Side-chain changes in a nanobody against a DUF4406 domain-containing protein

A glutamate on a helix near the end of the target, a DUF4406 domain-containing protein, set a negative charge beside the chain's last strand. A 124-residue nanobody was modelled against this part of the surface. Every structure and outcome described here was computed, so even the most plausible effect is a prediction and not a measurement.

Target sequence: MSKTIFISQPMGGLSDEQVLQERTAAISKAKALLGEDVAPLETFFDDFGPAAKPLDYLARSIEFLAKADVAIFAPGWKNARGCRIEHQCAEDYGIPVMEV

Starting nanobody: QVQLQESGGGLVQPGGSLRLSCAASGFTISTAVMSWVRQAPGEGREWVSGILVLFDKTDYADSVKGRFTIARDNVKNTLYLLMDSLKSDDTAVYYCAKSSTFVPGGFIDKIDSWGQGTQVTVSS

Predicted starting complex, target first:
């Protein structure tokens, strides 16, 4: 029943704690805008090994994007490489985009 | 092939009402971002209203808030614009549009498909 949301947020220069705090804030804003029954896709990945590359993270992120009912792009997304790629994927492959 | 066909325009007196329709084919509006955009004679295009359909999230240009309502019928795959309290400044060709992106305050640059438009004329 819950509609799924994908959150794209800049992560560069942030600790894991800061990323999770900003993710929580983005989820709260999404619920205020779209309703309390939205279900965020779990895209904070903590199970990659030390050999993982940024592209490995992006590939998994895009797999989750494919499951979204809407992709939400946080302020500053244009300055983050991964966010720009996710944005283009959403547009080109028909996942609705919402910029906040 | 995305196709958008507007109808319901016409001549109306100030204070009057109209309902515009946009029949969509080639995609399902229920999961799309849909918009109405208008163009007055001799002017650029102005975003009027948009809807992130799956979430019923709507937005309106300040010039039409409280007077216009965007709506849809997912079964008929049809978008509507209900226009009340019409003024002469609302005279324009009205376009139905499909976009990839829902941006607060509207965003014409993200529109990927346009209808042919329907004329609305508000005159006494």
């Amino acid at each position: 029943m819950s509609k799924t949301i994908f959150i794209s947020q800049p992560m560069g220069g942030l600790s894991d704690e800061q990323v999770l705090q900003e993710r929580t804030a983005a989820i709260s804003k999404a619920k205020a805008l779209l309703g309390e029954d939205v279900a965020p896709l779990e895209t904070f990945f903590d199970d990659f090994g030390p050999a993982a590359k940024p592209l490995d993270y992006l590939a998994r992120s895009i797999e989750f994007l494919a499951k979204a009912d809407v992709a939400i792009f946080a302020p500053g997304w244009k300055n983050a490489r991964g966010c720009r790629i996710e944005h283009q994927c959403a547009e080109d492959y028909g996942i609705p985009v919402m910029e906040v | 092939q995305v196709q958008l066909q507007e109808s319901g325009g016409g001549l109306v007196q100030p204070g009057g009402s109209l309902r515009l329709s946009c029949a969509a084919s080639g995609f399902t509006i229920s999961t799309a971002v849909m918009s109405w955009v208008r163009q007055a004679p001799g002017e650029g295009r102005e975003w009027v209203s948009g809807i992130l359909v799956l979430f019923d999230k709507t937005d309106y240009a300040d010039s039409v808030k409280g007077r216009f309502t965007i709506a849809r019928d997912n079964v008929k795959n049809t978008l509507y614009l209900l226009m009340d309290s019409l003024k002469s400044d609302d005279t324009a060709v009205y376009y139905c549009a499909k976009s990839s992106t829902f941006v607060p305050g509207g965003f014409i640059d993200k529109i990927d498909s346009w209808g042919q438009g329907t004329q609305v004329t508000v005159s006494s």

Residues are numbered sequentially along each chain, not by an antibody scheme. At the start, the binder's CDR3 loop met that glutamate, Glu91, and paired backbone to backbone with target Val97 and Glu99. Its CDR2 loop lay against target Lys3, Leu33, Leu34, Asp69, Val70 and Pro96. Each mutant was made from the best design so far, the incumbent, and compared with it.

Binding was evaluated for Ser100 to Arg together with Pro104 to Leu, and the pair was predicted to help. In CDR3, Arg100 gave up the serine's hydrogen bond to target Glu91 but still rested against it, and kept the backbone bond to Val97. Pro104 had grazed target Glu99, and the leucine grazed both Glu99 and Leu33. Binder Leu52 also lost its contact with target Pro96. These contacts did not explain the gain, and neither change could be credited alone. Both were carried forward.

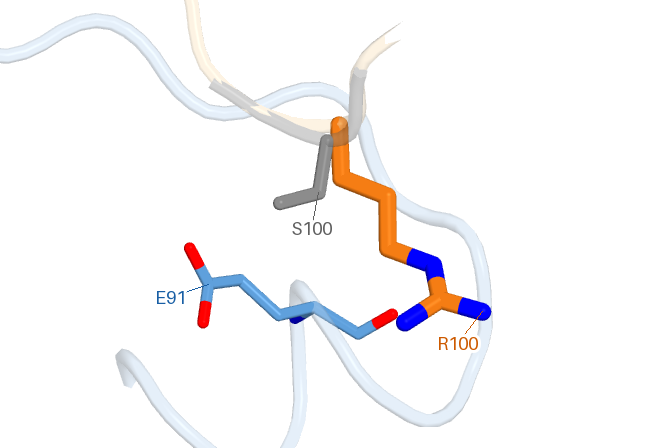
Ser100 to Arg beside target Glu91, with the old side chain in gray, the new one in orange and the target in blue. Dashes in these pictures mark polar contacts in a single prediction; only those that persist from model to model count as bonds in the text.

With Phe55 to Tyr in place, the binder was predicted to fall far short of the incumbent. This CDR2 phenylalanine had nestled among target Ile5, Leu34, Val38 and Val70, with Lys3 and Asp69 alongside. The mutant could not be placed reliably on the target. Tyrosine adds only a hydroxyl, so this largely hydrophobic pocket probably had little room for it or no hydrogen-bond partner to offer.

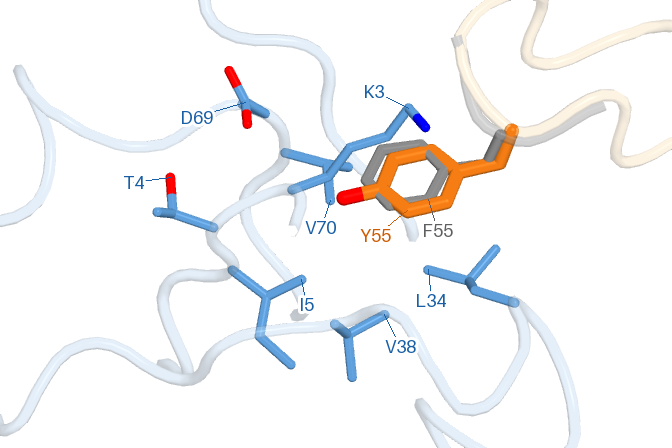
Phe55 to Tyr among target Lys3, Ile5, Leu34, Val38, Asp69 and Val70.

Set against the incumbent, Thr31 to Ile was computed to be about equivalent. Old and new side chains alike only brushed target Pro96, which suggested that this CDR1 position lay too far out for extra hydrophobic surface to matter. Thr31 stayed.

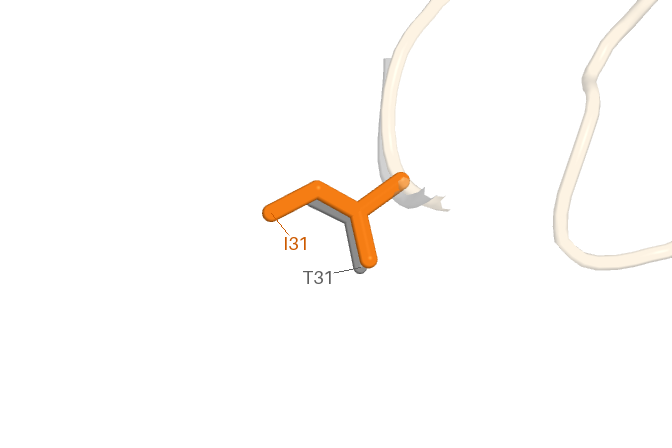
Thr31 to Ile, with no target residue near enough to be drawn.

Leu52 to Tyr and Arg100 to His were evaluated together and hurt predicted binding badly. Leu52, in CDR2, had leaned on target Val70, while Arg100 had lain against target Glu91 and made its backbone bond to Val97. No dependable model of the complex emerged. A ring might have been hard to fit at either position, but the two effects could not be separated, and both changes were dropped.

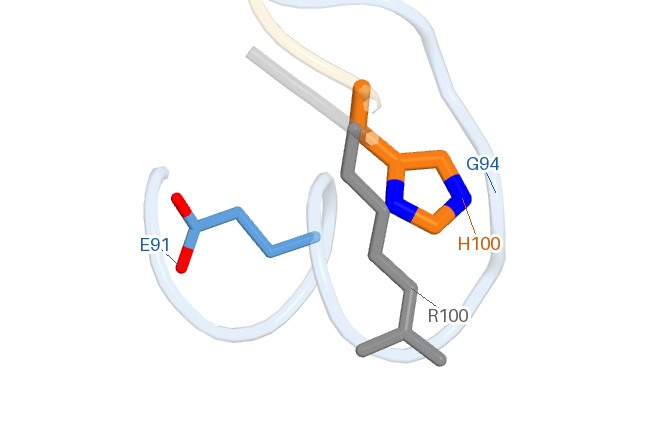
Arg100 to His near target Glu91 and Gly94.

With Val33 to Ile in place, the binder was predicted to outperform the incumbent. The CDR1 valine had scarcely reached target Pro96, whereas isoleucine, longer by one carbon, settled against it. A proline ring offers a small nonpolar surface, and the extra carbon probably closed a gap beside it. This mutant became the incumbent.

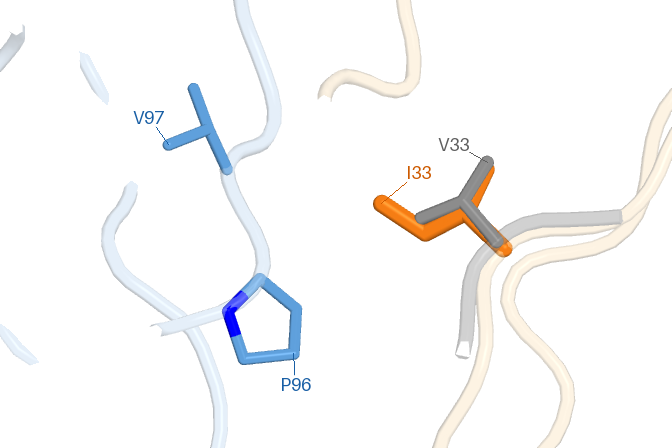
Val33 to Ile beside target Pro96 and Val97.

Compared with that incumbent, Lys57 to Trp plus Thr101 to Asn was predicted to be far worse. Trp57 kept the lysine's contact with target Leu34 and added Met98. Thr101 had hydrogen-bonded to target Glu91 while fitting against Val97 and Glu99; the asparagine bonded to both glutamates and still touched Val97. Binder Leu104 gained a backbone bond to target Glu99 and contact with Val100, but binder Phe102 lost its contact with target Met98. That loss may have mattered, although neither change was tested alone. Several new contacts had not added up to a better design, and the pair was discarded.

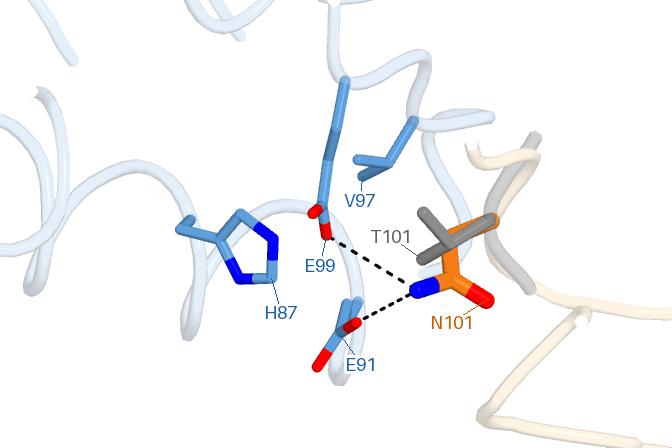
Thr101 to Asn among target His87, Glu91, Val97 and Glu99.

Binding was evaluated for Leu54 to Asn, which was predicted neither to help nor to hurt. The CDR2 leucine had rested on target Lys3 and Asp69. Asparagine stayed against Lys3 and gained a backbone hydrogen bond with it, but let go of Asp69. The exchange seemed roughly even, and Leu54 was retained.

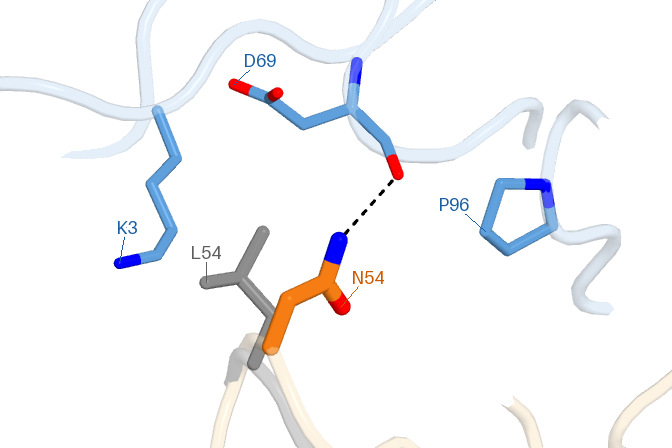
Leu54 to Asn near target Lys3, Asp69 and Pro96.

With Phe55 to Ile in place, modelled binding fell far below the incumbent's. Isoleucine still touched target Lys3, Leu34 and Val70 but no longer reached Ile5, Val38 or Asp69. Being hydrophobic was apparently not enough. Taken with the tyrosine result, this suggested a pocket suited to the reach and flat shape of an unsubstituted ring, and Phe55 stayed.

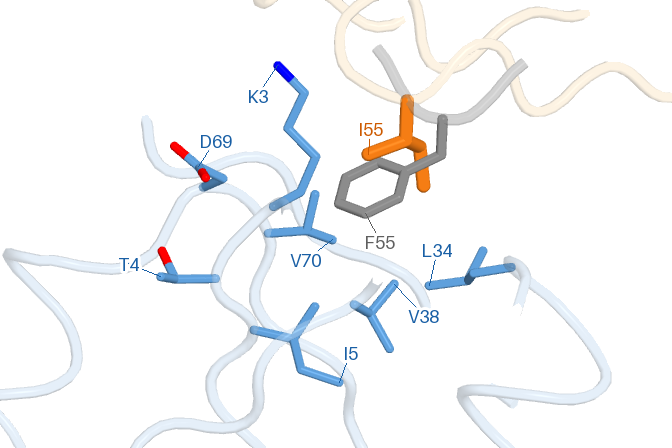
Phe55 to Ile among target Lys3, Ile5, Leu34, Val38, Asp69 and Val70.

Against the incumbent, Thr101 to Phe was computed to be far worse. The ring lay against target His87, Glu91 and Val97, giving up the threonine's hydrogen bond to Glu91 and its contact with Glu99. Next door, binder Arg100 gained a salt bridge to target Glu91 but lost its backbone bond to Val97. The bulky ring may have pushed the loop away from the strand, and the change was not kept.

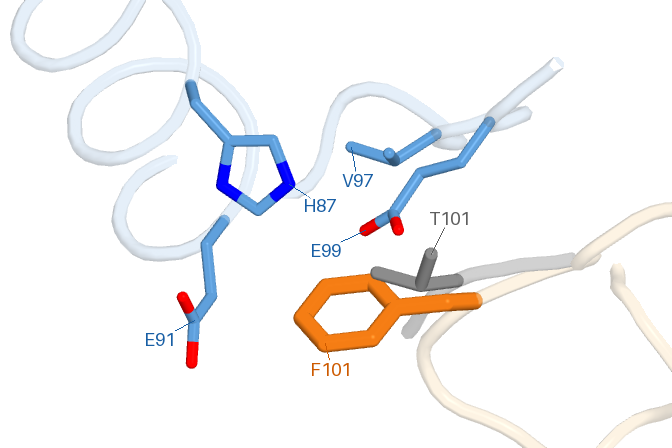
Thr101 to Phe among target His87, Glu91, Val97 and Glu99.

Thr101 to Tyr was evaluated next, and it greatly weakened predicted binding. Tyrosine touched target His87, Glu91, Val97 and Glu99 and, like threonine, hydrogen-bonded to Glu91. That bond was therefore not sufficient by itself. The threonine's compact shape probably mattered too, and it remained in place.

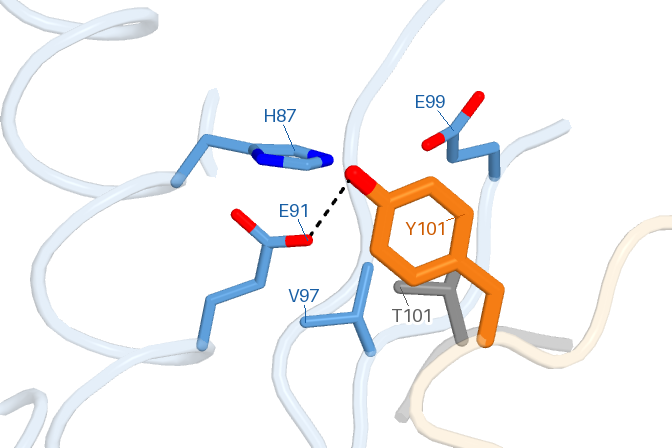
Thr101 to Tyr among target His87, Glu91, Val97 and Glu99.

With Lys110 to Arg in place, the binder was expected roughly to match the incumbent. The CDR3 lysine had formed a salt bridge with target Glu91. Arginine bridged to target Glu99 instead, while coming close to the like charge of target Lys78. A positive side chain seemed able to use either glutamate, and with nothing gained, Lys110 stayed.

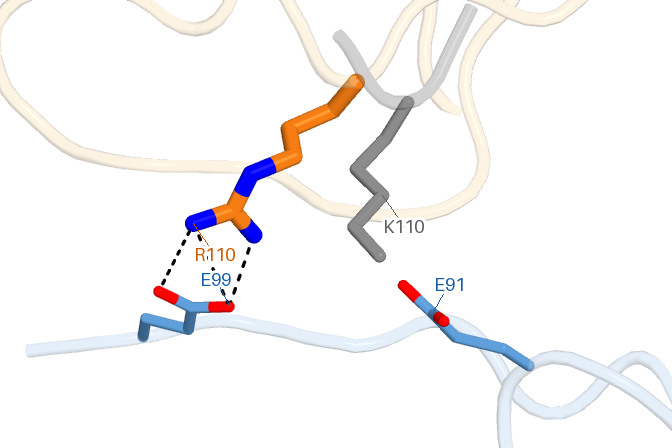
Lys110 to Arg near target Glu91 and Glu99.

Relative to the incumbent, Phe102 to Thr was predicted to be far worse. Phe102 had made backbone hydrogen bonds with target Val97 and Glu99 while resting on Met98 between them. The mutant yielded no trustworthy arrangement of the two proteins and was set aside. Threonine can in principle make the same backbone bonds, so the ring's packing probably helped hold this stretch of CDR3 in position.

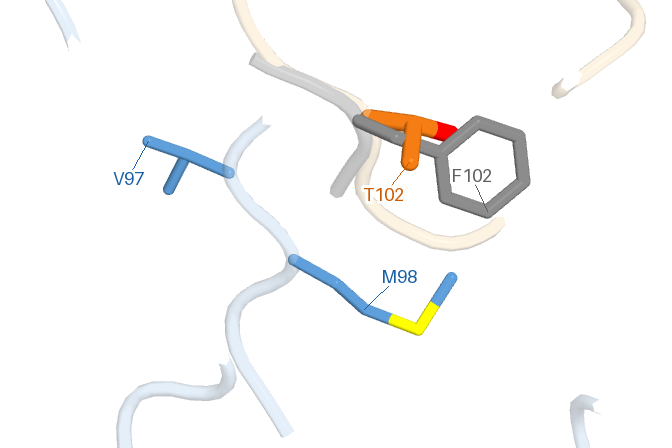
Phe102 to Thr beside target Val97 and Met98.

Binding was evaluated for Lys110 to Asp, which was predicted to hurt it. The salt bridge with target Glu91 gave way to two negative charges close together, and a new backbone hydrogen bond between binder Leu54 and target Lys3 did not make up the difference. Since arginine had been tolerated, the sign of the charge was the likely cause. The incumbent stood.

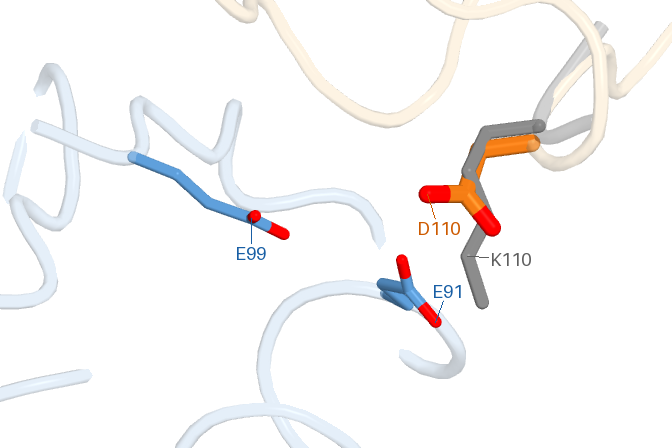
Lys110 to Asp near target Glu91 and Glu99.

With Thr101 to Pro in place, the binder was predicted to trail the incumbent by a wide margin. Threonine had engaged target Glu91, Val97 and Glu99, but the mutant could not be positioned with confidence and was rejected. Proline has no hydroxyl and restricts the backbone, which plausibly suited it poorly to a place between two residues that paired with the target's strand.

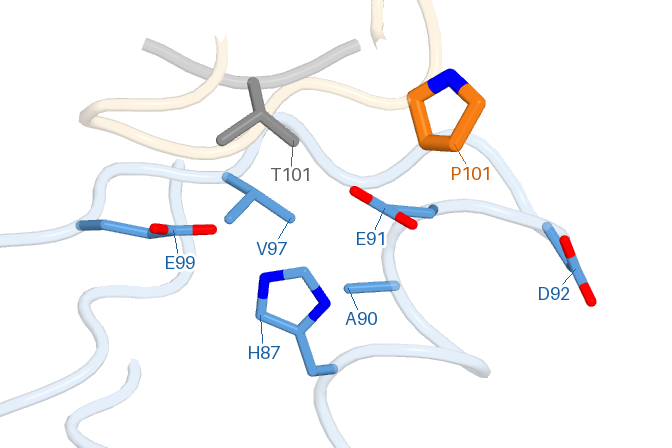
Thr101 to Pro, laid onto the earlier design's pose, among target His87, Ala90, Glu91, Asp92, Val97 and Glu99.

Set against the incumbent, Phe102 to Ser was computed to be far worse. No reliable complex was obtained, so the fate of the backbone bonds to target Val97 and Glu99 was unknown. Serine, like threonine, is small and polar, and probably could not replace the ring against target Met98. Phe102 stayed.

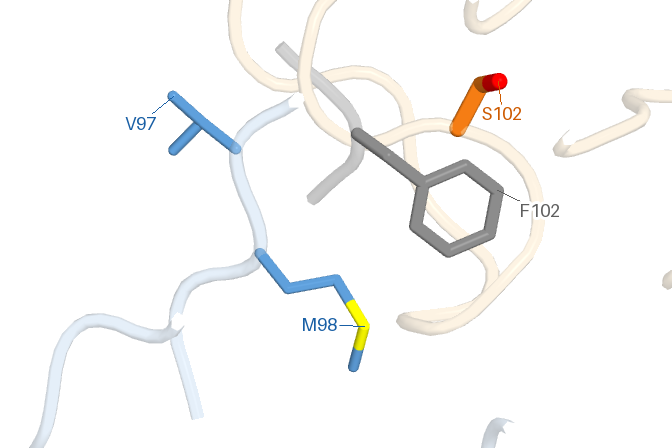
Phe102 to Ser beside target Val97 and Met98.

Val103 to Lys was evaluated and left predicted binding about where it was. The CDR3 valine had rested against target Glu99, whereas lysine only skimmed it and formed no salt bridge despite the opposite charge. This side chain probably contributed little, and the change was not carried forward.

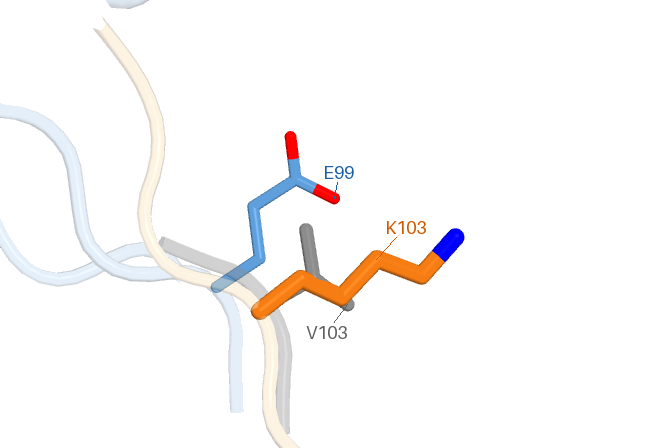
Val103 to Lys beside target Glu99.

With Lys57 to Phe in place, the binder was predicted to outperform the incumbent. The CDR2 lysine had touched target Leu34, while the ring spread across Leu33, Leu34 and Met98, a nonpolar patch that likely suited it better than it did a charged side chain. Binder Arg100 also gained a hydrogen bond to the backbone of target Glu91, and binder Leu104 reached target Val100. Binder Phe102 kept the contact with Met98 that it had lost in the mutant carrying Trp57 and Asn101. This design became the incumbent.

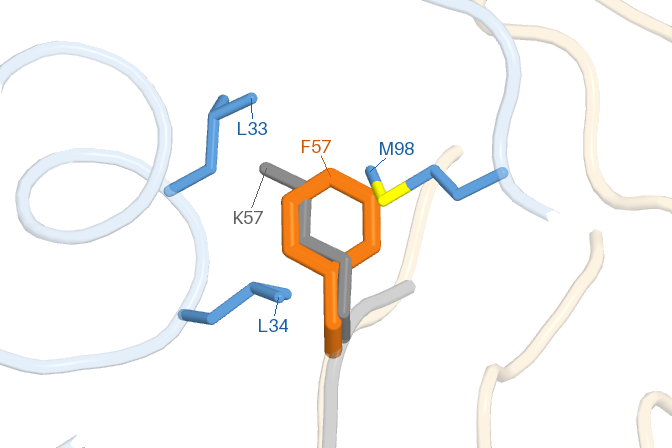
Lys57 to Phe beside target Leu33, Leu34 and Met98.

Compared with the new incumbent, Leu54 to Asn was predicted to be about equivalent. The leucine's packing against target Lys3 and Asp69 was replaced by a backbone hydrogen bond with Lys3 and a hydrogen bond to the backbone of Asp69. As before, polar contacts seemed to stand in for packing at no net gain, and Leu54 was kept.

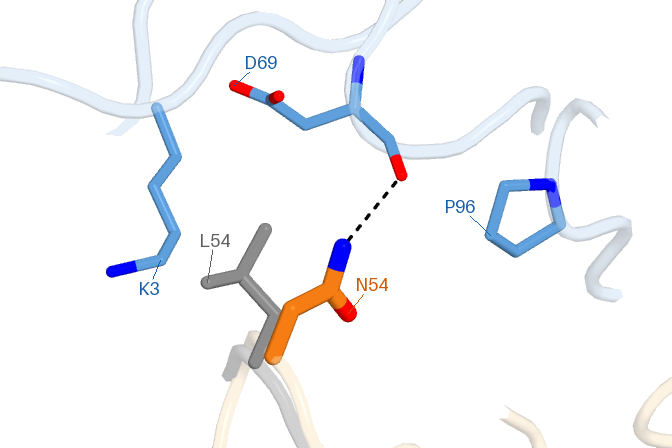
Leu54 to Asn near target Lys3, Asp69 and Pro96.

The best design overall carried Val33 to Ile, Lys57 to Phe, Ser100 to Arg and Pro104 to Leu. It was predicted to bind far better than the start, and its interface was modelled with confidence.

Final nanobody: QVQLQESGGGLVQPGGSLRLSCAASGFTISTAIMSWVRQAPGEGREWVSGILVLFDFTDYADSVKGRFTIARDNVKNTLYLLMDSLKSDDTAVYYCAKSRTFVLGGFIDKIDSWGQGTQVTVSS

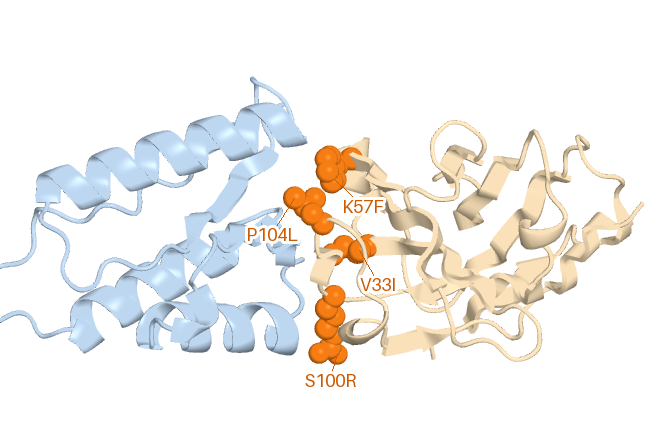
The whole final complex, with the target in pale blue, the binder in pale orange and the side chains that differ from the start as orange spheres.

The predictions favored a binder whose CDR3 paired with the target's backbone at Val97 and Glu99, with a compact threonine at binder position 101 bonding to target Glu91 and a phenylalanine at 102 resting on target Met98. They also favored well-fitted nonpolar side chains around that strand: Phe55 in the pocket lined by target Ile5, Leu34, Val38 and Val70, Phe57 over target Leu33, Leu34 and Met98, and Ile33 against target Pro96. Binder position 110 did best with a positive charge, which in the final design paired with target Glu99. Binder Arg100 and Leu104 were favored as a pair, while positions 31, 54 and 103 were indifferent to the changes tried.

The binder changes to avoid, by the same predictions, were tyrosine or isoleucine at 55, an aromatic ring or proline at 101, a small polar residue at 102 and a negative charge at 110, along with the combinations of Tyr52 with His100 and Trp57 with Asn101.